# Mutating a nanobody against a bacterial PIN domain-containing protein

The starting design was a 126-residue nanobody that sat on a mostly helical face of a bacterial PIN domain-containing protein.

Target: MAASLLLDAHALLWWLVEPEKLSGIAQKAIGDPAAAIFVSAASGWEIATKARLGQLPGAEGLLLNLPSLLQQQGFQPLAVQLHHGVRAGAYPQAHRDPFDRLLAAQAELEGLQLVSIDPALATFPCRLLW

Starting nanobody: QVQLQESGGGLVQPGSSLRLSCAASGFDLALRAMHWVRQAPGKGPEWVSIIFGRRGSTNYATSVKGRFSISRDNPSKTLYLQMNSLRPEDSAVYYCARFTFFLPEETNGGGDLAYRGQGTQVTVSS

A model of the two together, with the target as the first chain:
């Protein structure tokens, strides 16, 4: 059975640039040719923001043609919809990172498994993979 | 240990070509994205090009696209930058590099130019 996965920003960056930082489970899951791999517009926003702030030197190459790079990997972009934003804002958890909250909401509402090393995301009603 | 050593720089006239090499050791060149960056005097590092791991797609800074070509030879563990139609503004020390991206709880939660060599000087002057 093929998995349907949503990558957080770090999982995407590591897959593209330094795959040795992914767990063996994550590498196998993302690399499975039968898997459906999604990348959120929220992660595009997160990566571009960190690059603009000087926090991700070298990310320029990824950002220039990110949609084409995703297509080459067989990854699908995932738009952020209004109901994703409403759900993300409504979570009662104290976690404040808006990118994480949006990803959790998209994973929950779209039935995707969220690929993330961050155990704090386990408090949201979404399935984590790492 | 990870080591990177650049070579192939020199003094050339505008419009000339040069091929830079980067000898890599201590890691699997085939799996990892590799970068060229350059640094002119008094400026910060400028990203030039990336080649991604596995099947090796590439991207370039707009200032060099169409003139520069990144490639690698995995058996010899060597990264290359072919530079054509050189201009005076291309003058810089060129480095091959690996970047790393840190978790938020690590040093600054961003990324860094984790490993680079001593660089090779390219000077384009009439």
């Amino acid at each position: 059975m093929a998995a349907s996965l949503l990558l957080d920003a770090h999982a995407l960056l590591w897959w593209l640039v330094e795959p040795e930082k992914l767990s063996g489970i994550a590498q196998k899951a993302i690399g499975d040719p039968a898997a459906a791999i999604f990348v959120s517009a929220a992660s595009g926003w997160e990566i571009a923001t960190k690059a603009r702030l000087g926090q991700l030197p070298g990310a320029e190459g990824l950002l220039l043609n990110l949609p084409s790079l995703l297509q080459q990997q067989g990854f699908q972009p995932l738009a952020v919809q209004l109901h994703h934003g409403v759900r993300a804002g409504a979570y009662p958890q104290a976690h404040r990172d808006p990118f994480d909250r949006l990803l959790a909401a998209q994973a929950e509402l779209e039935g995707l498994q969220l690929v993330s090393i961050d155990p704090a995301l386990a408090t949201f009603p979404c399935r984590l993979l790492w | 240990q990870v080591q990177l050593q650049e070579s192939g720089g020199g003094l050339v006239q505008p419009g000339s070509s040069l091929r830079l090499s980067c000898a890599a050791s201590g890691f699997d060149l085939a799996l990892r994205a590799m970068h060229w960056v350059r640094q002119a005097p008094g400026k910060g590092p400028e990203w030039v090009s990336i080649i991604f791991g596995r099947r090796g797609s590439t991207n370039y800074a707009t200032s060099v696209k169409g003139r520069f070509s990144i490639s690698r030879d995995n058996p010899s563990k060597t990264l290359y930058l072919q530079m054509n139609s050189l201009r005076p503004e291309d003058s810089a020390v060129y480095y091959c590099a690996r970047f790393t991206f840190f978790l938020p709880e690590e040093t600054n939660g961003g990324g860094d130019l984790a490993y680079r060599g001593q660089g090779t000087q390219v000077t384009v002057s009439s």

All structures and binding effects here were predicted computationally, not measured. Numbering is sequential along each chain.

In CDR1, Arg32 formed salt bridges with target Glu18 and Glu20, and Ala33 paired backbones with target Val17. CDR2's Phe52 rested on target Leu16, Leu62 and Leu69, while CDR3's Phe101 lay against target Leu13, Val17 and Leu56. Each nanobody mutant was compared with the parent sequence, meaning the best design so far.

## 1. Phe99Ile + Thr100Gln

Predicted affinity for Phe99Ile + Thr100Gln was compromised. Ile99 kept target Gly58 but lost Pro57, and Gln100 merely leaned on target Glu18, where threonine had hydrogen-bonded to Glu18 and Lys21. Either loss could have mattered.

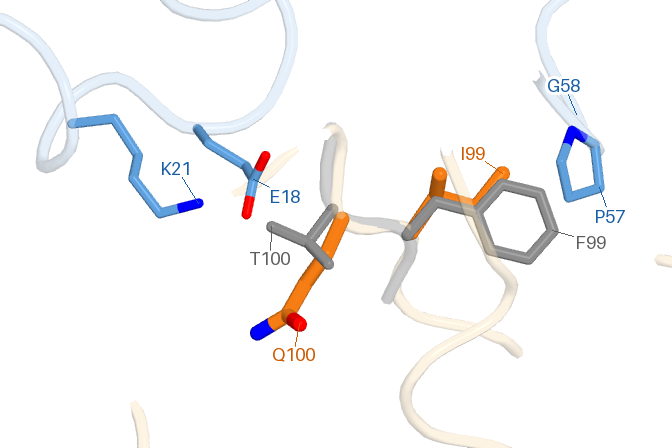
Phe99Ile + Thr100Gln near target Glu18, Lys21, Pro57 and Gly58, with old side chains gray, new ones orange and target residues blue. Each close-up shows one of several predicted models, with close polar atoms joined by dashes; only those that persist from model to model count as bonds in the text.

## 2. Ser57Asn + Leu103Gln

With Ser57Asn + Leu103Gln in place, modelled binding was about the same. Asn57 preserved the hydrogen bond to target Gln72, while Gln103 gave up packing against target His10, Trp14 and Ile117. A new salt bridge from binder Arg98 to target Glu20 may have compensated. Neither mutation was kept.

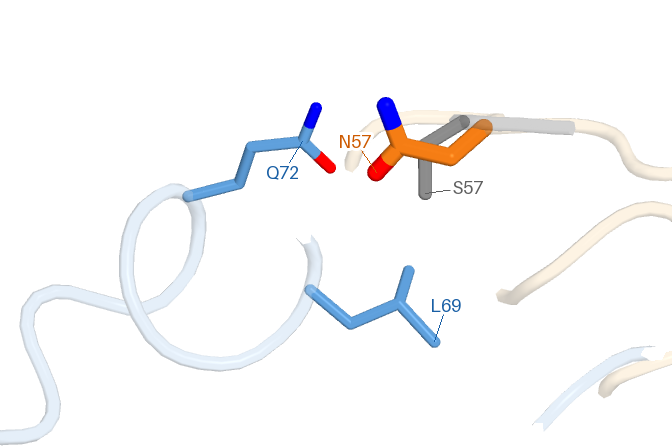
Ser57Asn beside target Leu69 and Gln72.

## 3. Ala33Val + Ser57Ala + Gly110Ser

Modelling Ala33Val + Ser57Ala + Gly110Ser suggested far poorer binding. No reliable pose emerged, so explanations are tentative: branched valine may have crowded the backbone pairing with target Val17, and alanine lacked serine's hydroxyl for bonding to target Gln72.

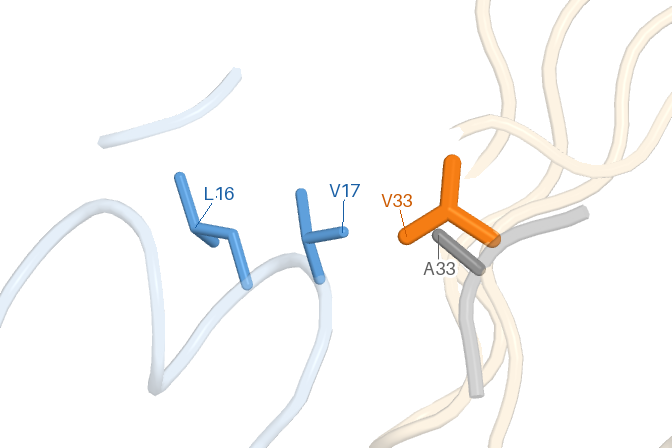
Ala33Val beside target Leu16 and Val17.

## 4. Arg32Lys + Phe99Leu

The verdict on Arg32Lys + Phe99Leu was a predicted loss. The mutant could not be placed with confidence. Lysine kept the charge, but may have bridged target Glu18 and Glu20 less well than arginine's broad guanidinium group.

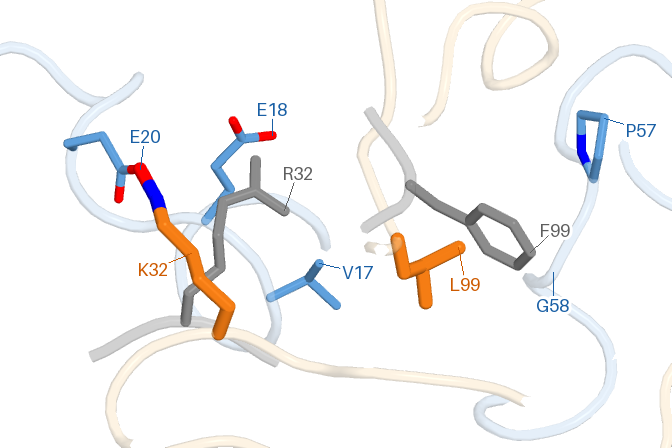
Arg32Lys + Phe99Leu near target Glu18, Glu20, Pro57 and Gly58.

## 5. Thr100Tyr + Gly111Val

With Thr100Tyr + Gly111Val installed, the nanobody was predicted to be an inferior binder. Its position was uncertain. Added bulk may have disrupted the hydrogen bonds from Thr100 to target Glu18 and Lys21, or from Gly111's backbone to target Gln55.

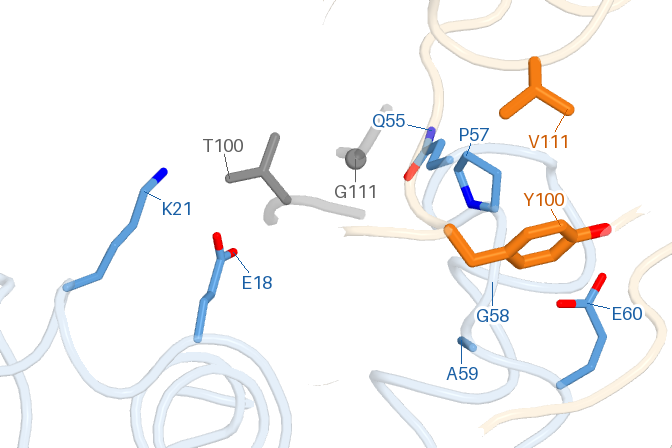
Thr100Tyr + Gly111Val laid onto the parent's pose, near target Glu18, Lys21 and Gln55.

## 6. Arg32Tyr + Gly110Tyr + Asp112Tyr

Computed affinity for Arg32Tyr + Gly110Tyr + Asp112Tyr fell. Tyr32 hydrogen-bonded to target Glu20 but, being neutral, could not replace arginine's salt bridges. The other tyrosines found no lasting partner, the pose shifted, and binder Ala33 lost its backbone bond to target Val17.

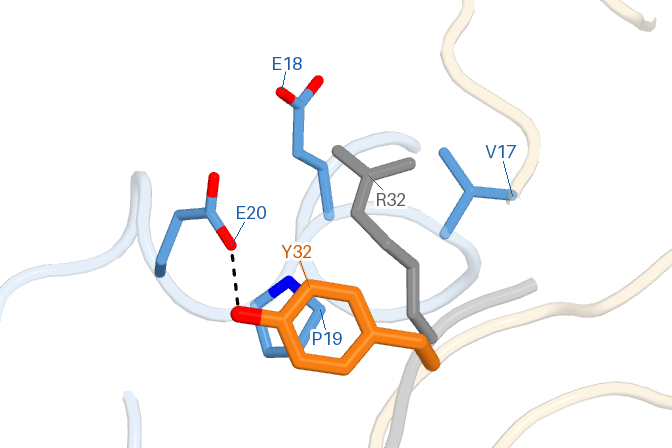
Arg32Tyr near target Glu18, Pro19 and Glu20.

## 7. Phe101Tyr + Pro104Thr

With Phe101Tyr + Pro104Thr in place, predicted binding was essentially unchanged. Tyr101 added hydrogen bonds to the target backbone from Pro57 to Ala59, but Thr104 only grazed target His10, where proline had packed. These effects perhaps cancelled, and the parent sequence stayed.

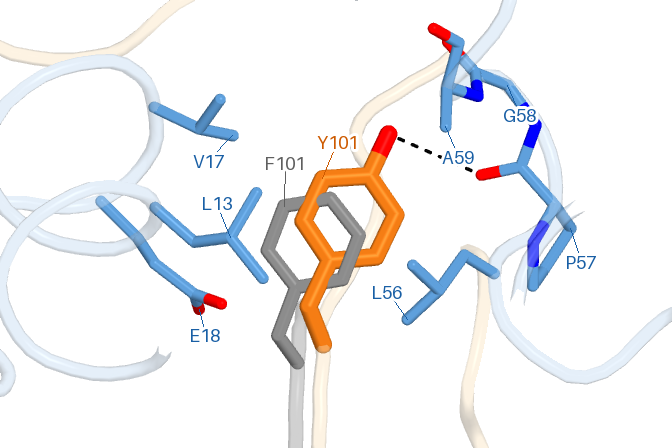
Phe101Tyr among target Leu13, Val17 and Leu56 through Ala59.

## 8. Arg54Lys + Phe99Leu + Phe101Tyr

Modelling Arg54Lys + Phe99Leu + Phe101Tyr pointed to poorer binding. Lys54 lost arginine's hydrogen bond to the backbone of target Trp15, and Leu99 no longer reached target Pro57. Tyr101's new bond to that proline's backbone apparently did not make up the difference.

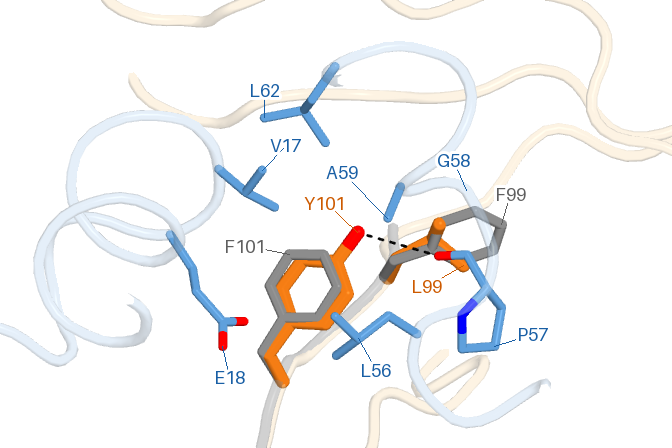
Phe99Leu + Phe101Tyr near target Val17, Pro57 and Gly58.

## 9. Phe101Met + Leu103Pro

For Phe101Met + Leu103Pro, the computed verdict was a gain. Met101 still packed against target Leu13 and Val17, while Pro103 largely left the surface. Between them, binder Phe102 gained packing with target Ala9, His10 and Leu13. Flexible methionine and rigid proline may together have reshaped the loop to seat that ring. This mutant became the parent sequence.

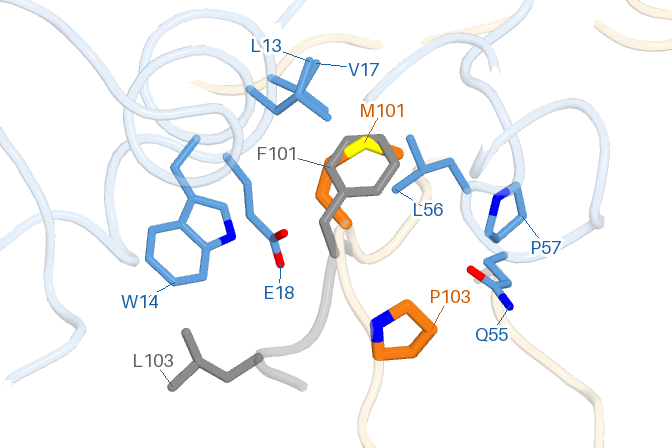
Phe101Met + Leu103Pro near target Leu13, Val17, Gln55 and Pro57.

## 10. Phe99Leu + Phe102Asp

Carrying Phe99Leu + Phe102Asp, the nanobody was expected to bind more weakly. Leu99 only brushed the target. Asp102 traded the ring's broad packing for a hydrogen bond to target Trp14 and a salt bridge to Lys21, but sat near the like-charged target Glu18.

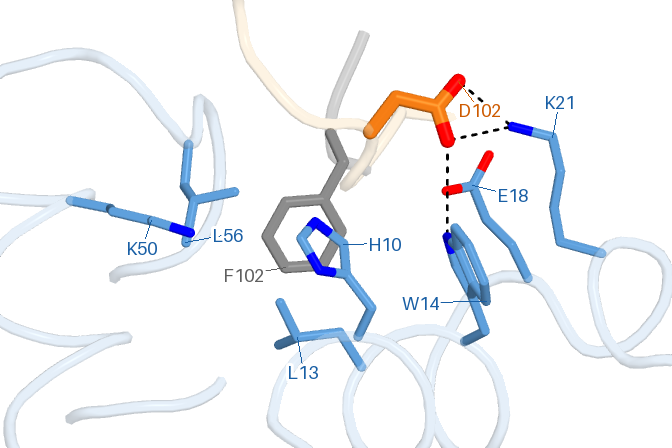
Phe102Asp near target Trp14, Glu18 and Lys21.

## 11. Ser57Asn + Thr100Tyr + Phe102Gln

Predicted affinity for Ser57Asn + Thr100Tyr + Phe102Gln dropped sharply. There was no trustworthy pose to explain why. Asn57 had been tolerated earlier, making bulky Tyr100 or the lost Phe102 ring likelier causes.

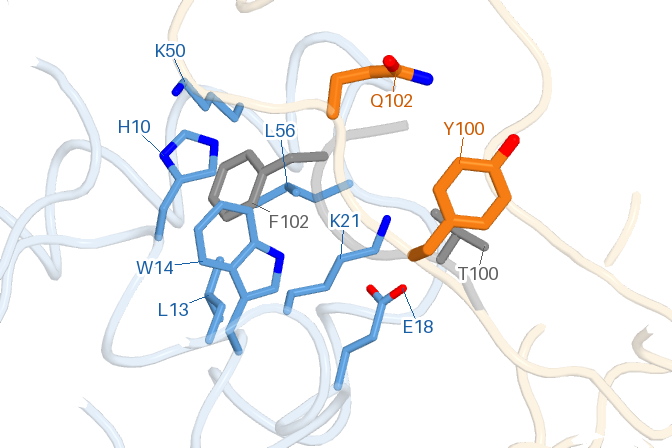
Thr100Tyr + Phe102Gln near target His10, Trp14 and Glu18.

## 12. Asn59Trp + Phe99Gln

With Asn59Trp + Phe99Gln in place, modelled binding was much worse. No convincing complex formed. Tryptophan may have been too large where asparagine had bonded to target Gly61's backbone, or glutamine too polar to cover target Pro57 and Gly58.

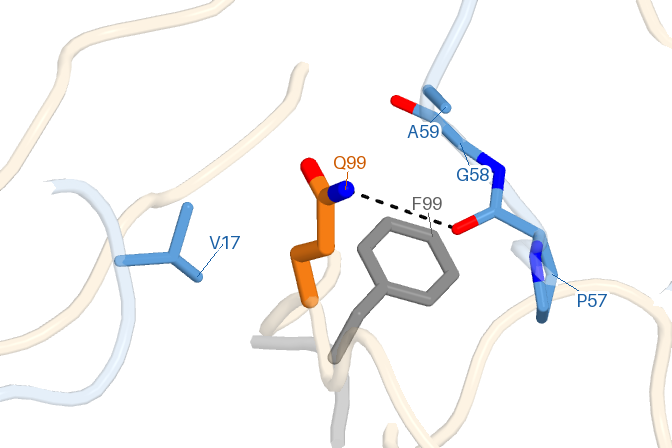
Phe99Gln near target Val17, Pro57 and Gly58.

## 13. Met101Leu + Phe102Met

Modelling Met101Leu + Phe102Met suggested weaker binding. Leu101 held target Leu13 but lost Val17, and Met102 retained none of the ring's steady contacts. Hydrophobicity alone was apparently not enough.

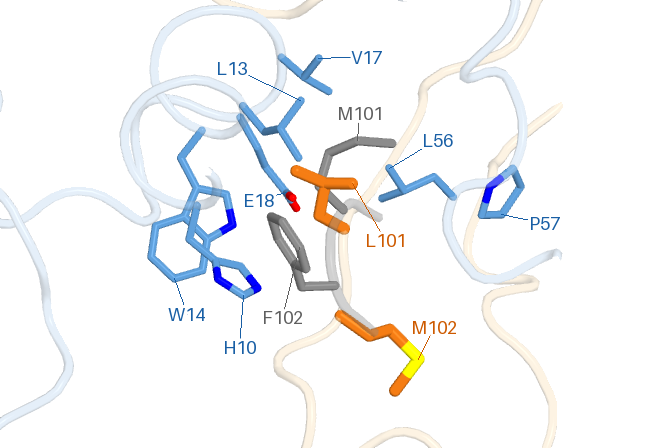
Met101Leu + Phe102Met near target His10, Leu13, Trp14 and Val17.

## 14. Arg54Lys + Phe102Asp

The predicted verdict on Arg54Lys + Phe102Asp was roughly neutral. Lys54 let go of target Trp15, and Asp102 again exchanged packing for a salt bridge to target Lys21. Binder Thr100 regained its hydrogen bond to target Glu18, but the contacts do not fully explain the tolerance. The parent sequence was retained.

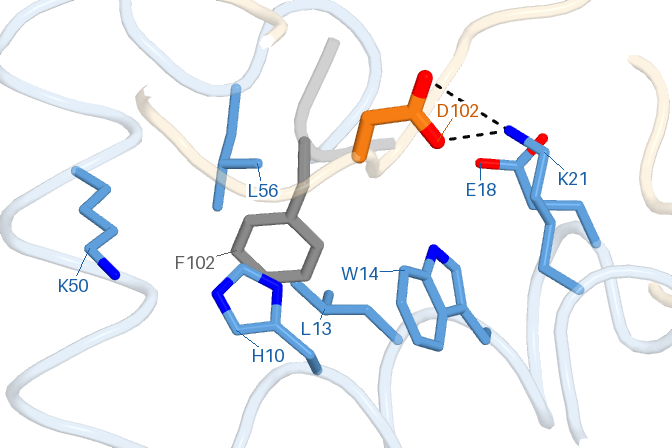
Phe102Asp beside target Trp14, Glu18 and Lys21.

## 15. Arg54Lys + Asn59Leu + Phe99Leu

With Arg54Lys + Asn59Leu + Phe99Leu installed, the nanobody was predicted to be a far superior binder, and it became the parent sequence. The pose shifted. Leu59 swapped a hydrogen bond to target Gly61 for packing against target Asn65 and Leu69. Leu99 settled on target Val17, Gly58 and Ala59, while Lys54 lay against target Trp15 and Pro19, its backbone bonding to Gln73.

Lys54 and Leu99 had appeared before in mutants that did not improve, so hydrophobic Leu59 may have enabled the new fit, though it was never tested alone.

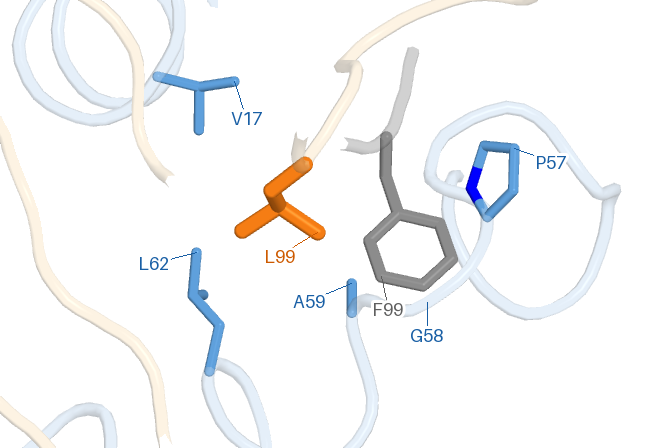
Phe99Leu near target Val17, Gly58 and Ala59, with the old binder laid onto the new pose.

## 16. Ala33Leu + Met101Tyr + Thr107Gly

Computed affinity for Ala33Leu + Met101Tyr + Thr107Gly was severely compromised. Leu33 lost the backbone pairing with target Val17, and binder Lys54 left target Trp15 and Pro19. Tyr101 added hydrogen bonds to target His10 and Lys50, while position 107 stayed unengaged. As in mutant 3, crowding at position 33 was a plausible cause.

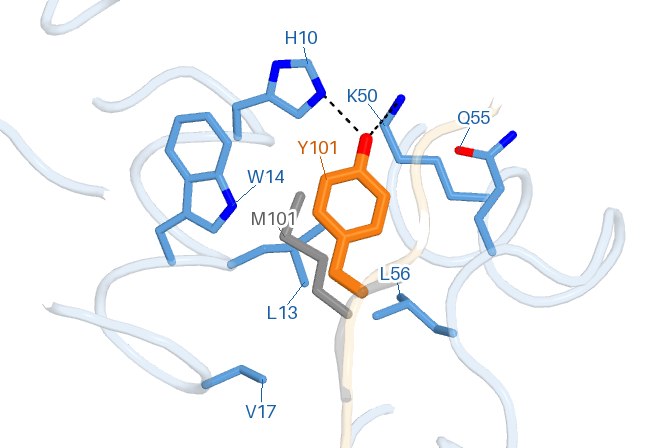
Met101Tyr near target His10, Trp14, Lys50 and Leu56.

## 17. Leu59Asn + Phe102Asp

With Leu59Asn + Phe102Asp in place, expected binding was far worse. Asn59 returned to target Gly61, abandoning Asn65 and Leu69. Asp102 lost phenylalanine's packing and backbone bond with target Gln55, pairing instead with target Lys21 near Glu18. This fit an important role for Leu59, although either mutation could have contributed.

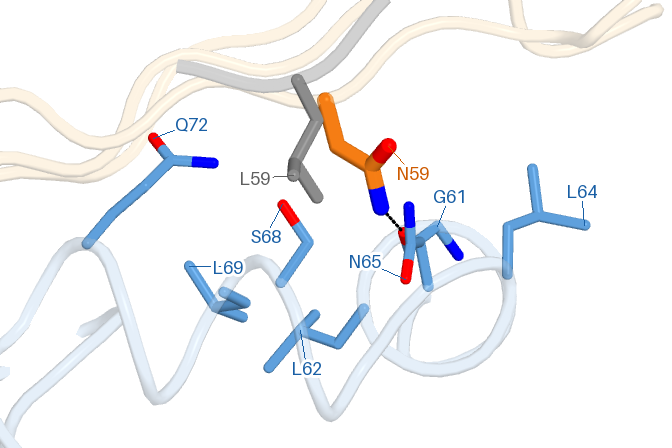
Leu59Asn near target Gly61, Asn65 and Leu69.

## The best design and what the predictions favor

Mutant 15 was best overall, carrying Arg54Lys + Asn59Leu + Phe99Leu + Phe101Met + Leu103Pro. It had a confidently modelled interface and was predicted to bind far better than the starting design.

Final nanobody: QVQLQESGGGLVQPGSSLRLSCAASGFDLALRAMHWVRQAPGKGPEWVSIIFGKRGSTLYATSVKGRFSISRDNPSKTLYLQMNSLRPEDSAVYYCARLTMFPPEETNGGGDLAYRGQGTQVTVSS

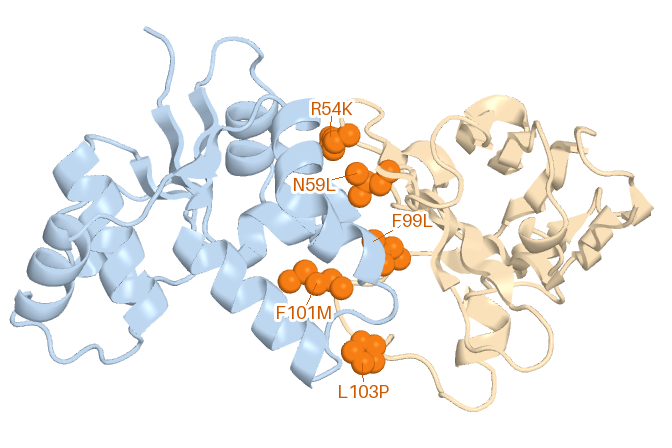
The final complex, with the target pale blue, the binder pale orange and the changed side chains as orange spheres.

Because mutations always came in groups, preferences at single positions are inferences. The predictions favor well-fitted hydrophobic side chains: Phe52 on target Leu16, Leu62 and Leu69; Leu59 on target Asn65 and Leu69; and Met101, accompanied by Pro103, on target Leu13, Trp14 and Leu56. Leu99 was favored only alongside Lys54 and Leu59. Phenylalanine looked safest at 102, although aspartate was tolerated once.

Around that core, they favor positively charged Arg32 facing target Glu18, small Ala33 pairing backbones with target Val17, and CDR2 hydrogen bonds to target Gln72 and Gln73. They argue against enlarging binder positions 33 or 100, replacing Arg32, or combining a very large residue at 59 with a polar one at 99.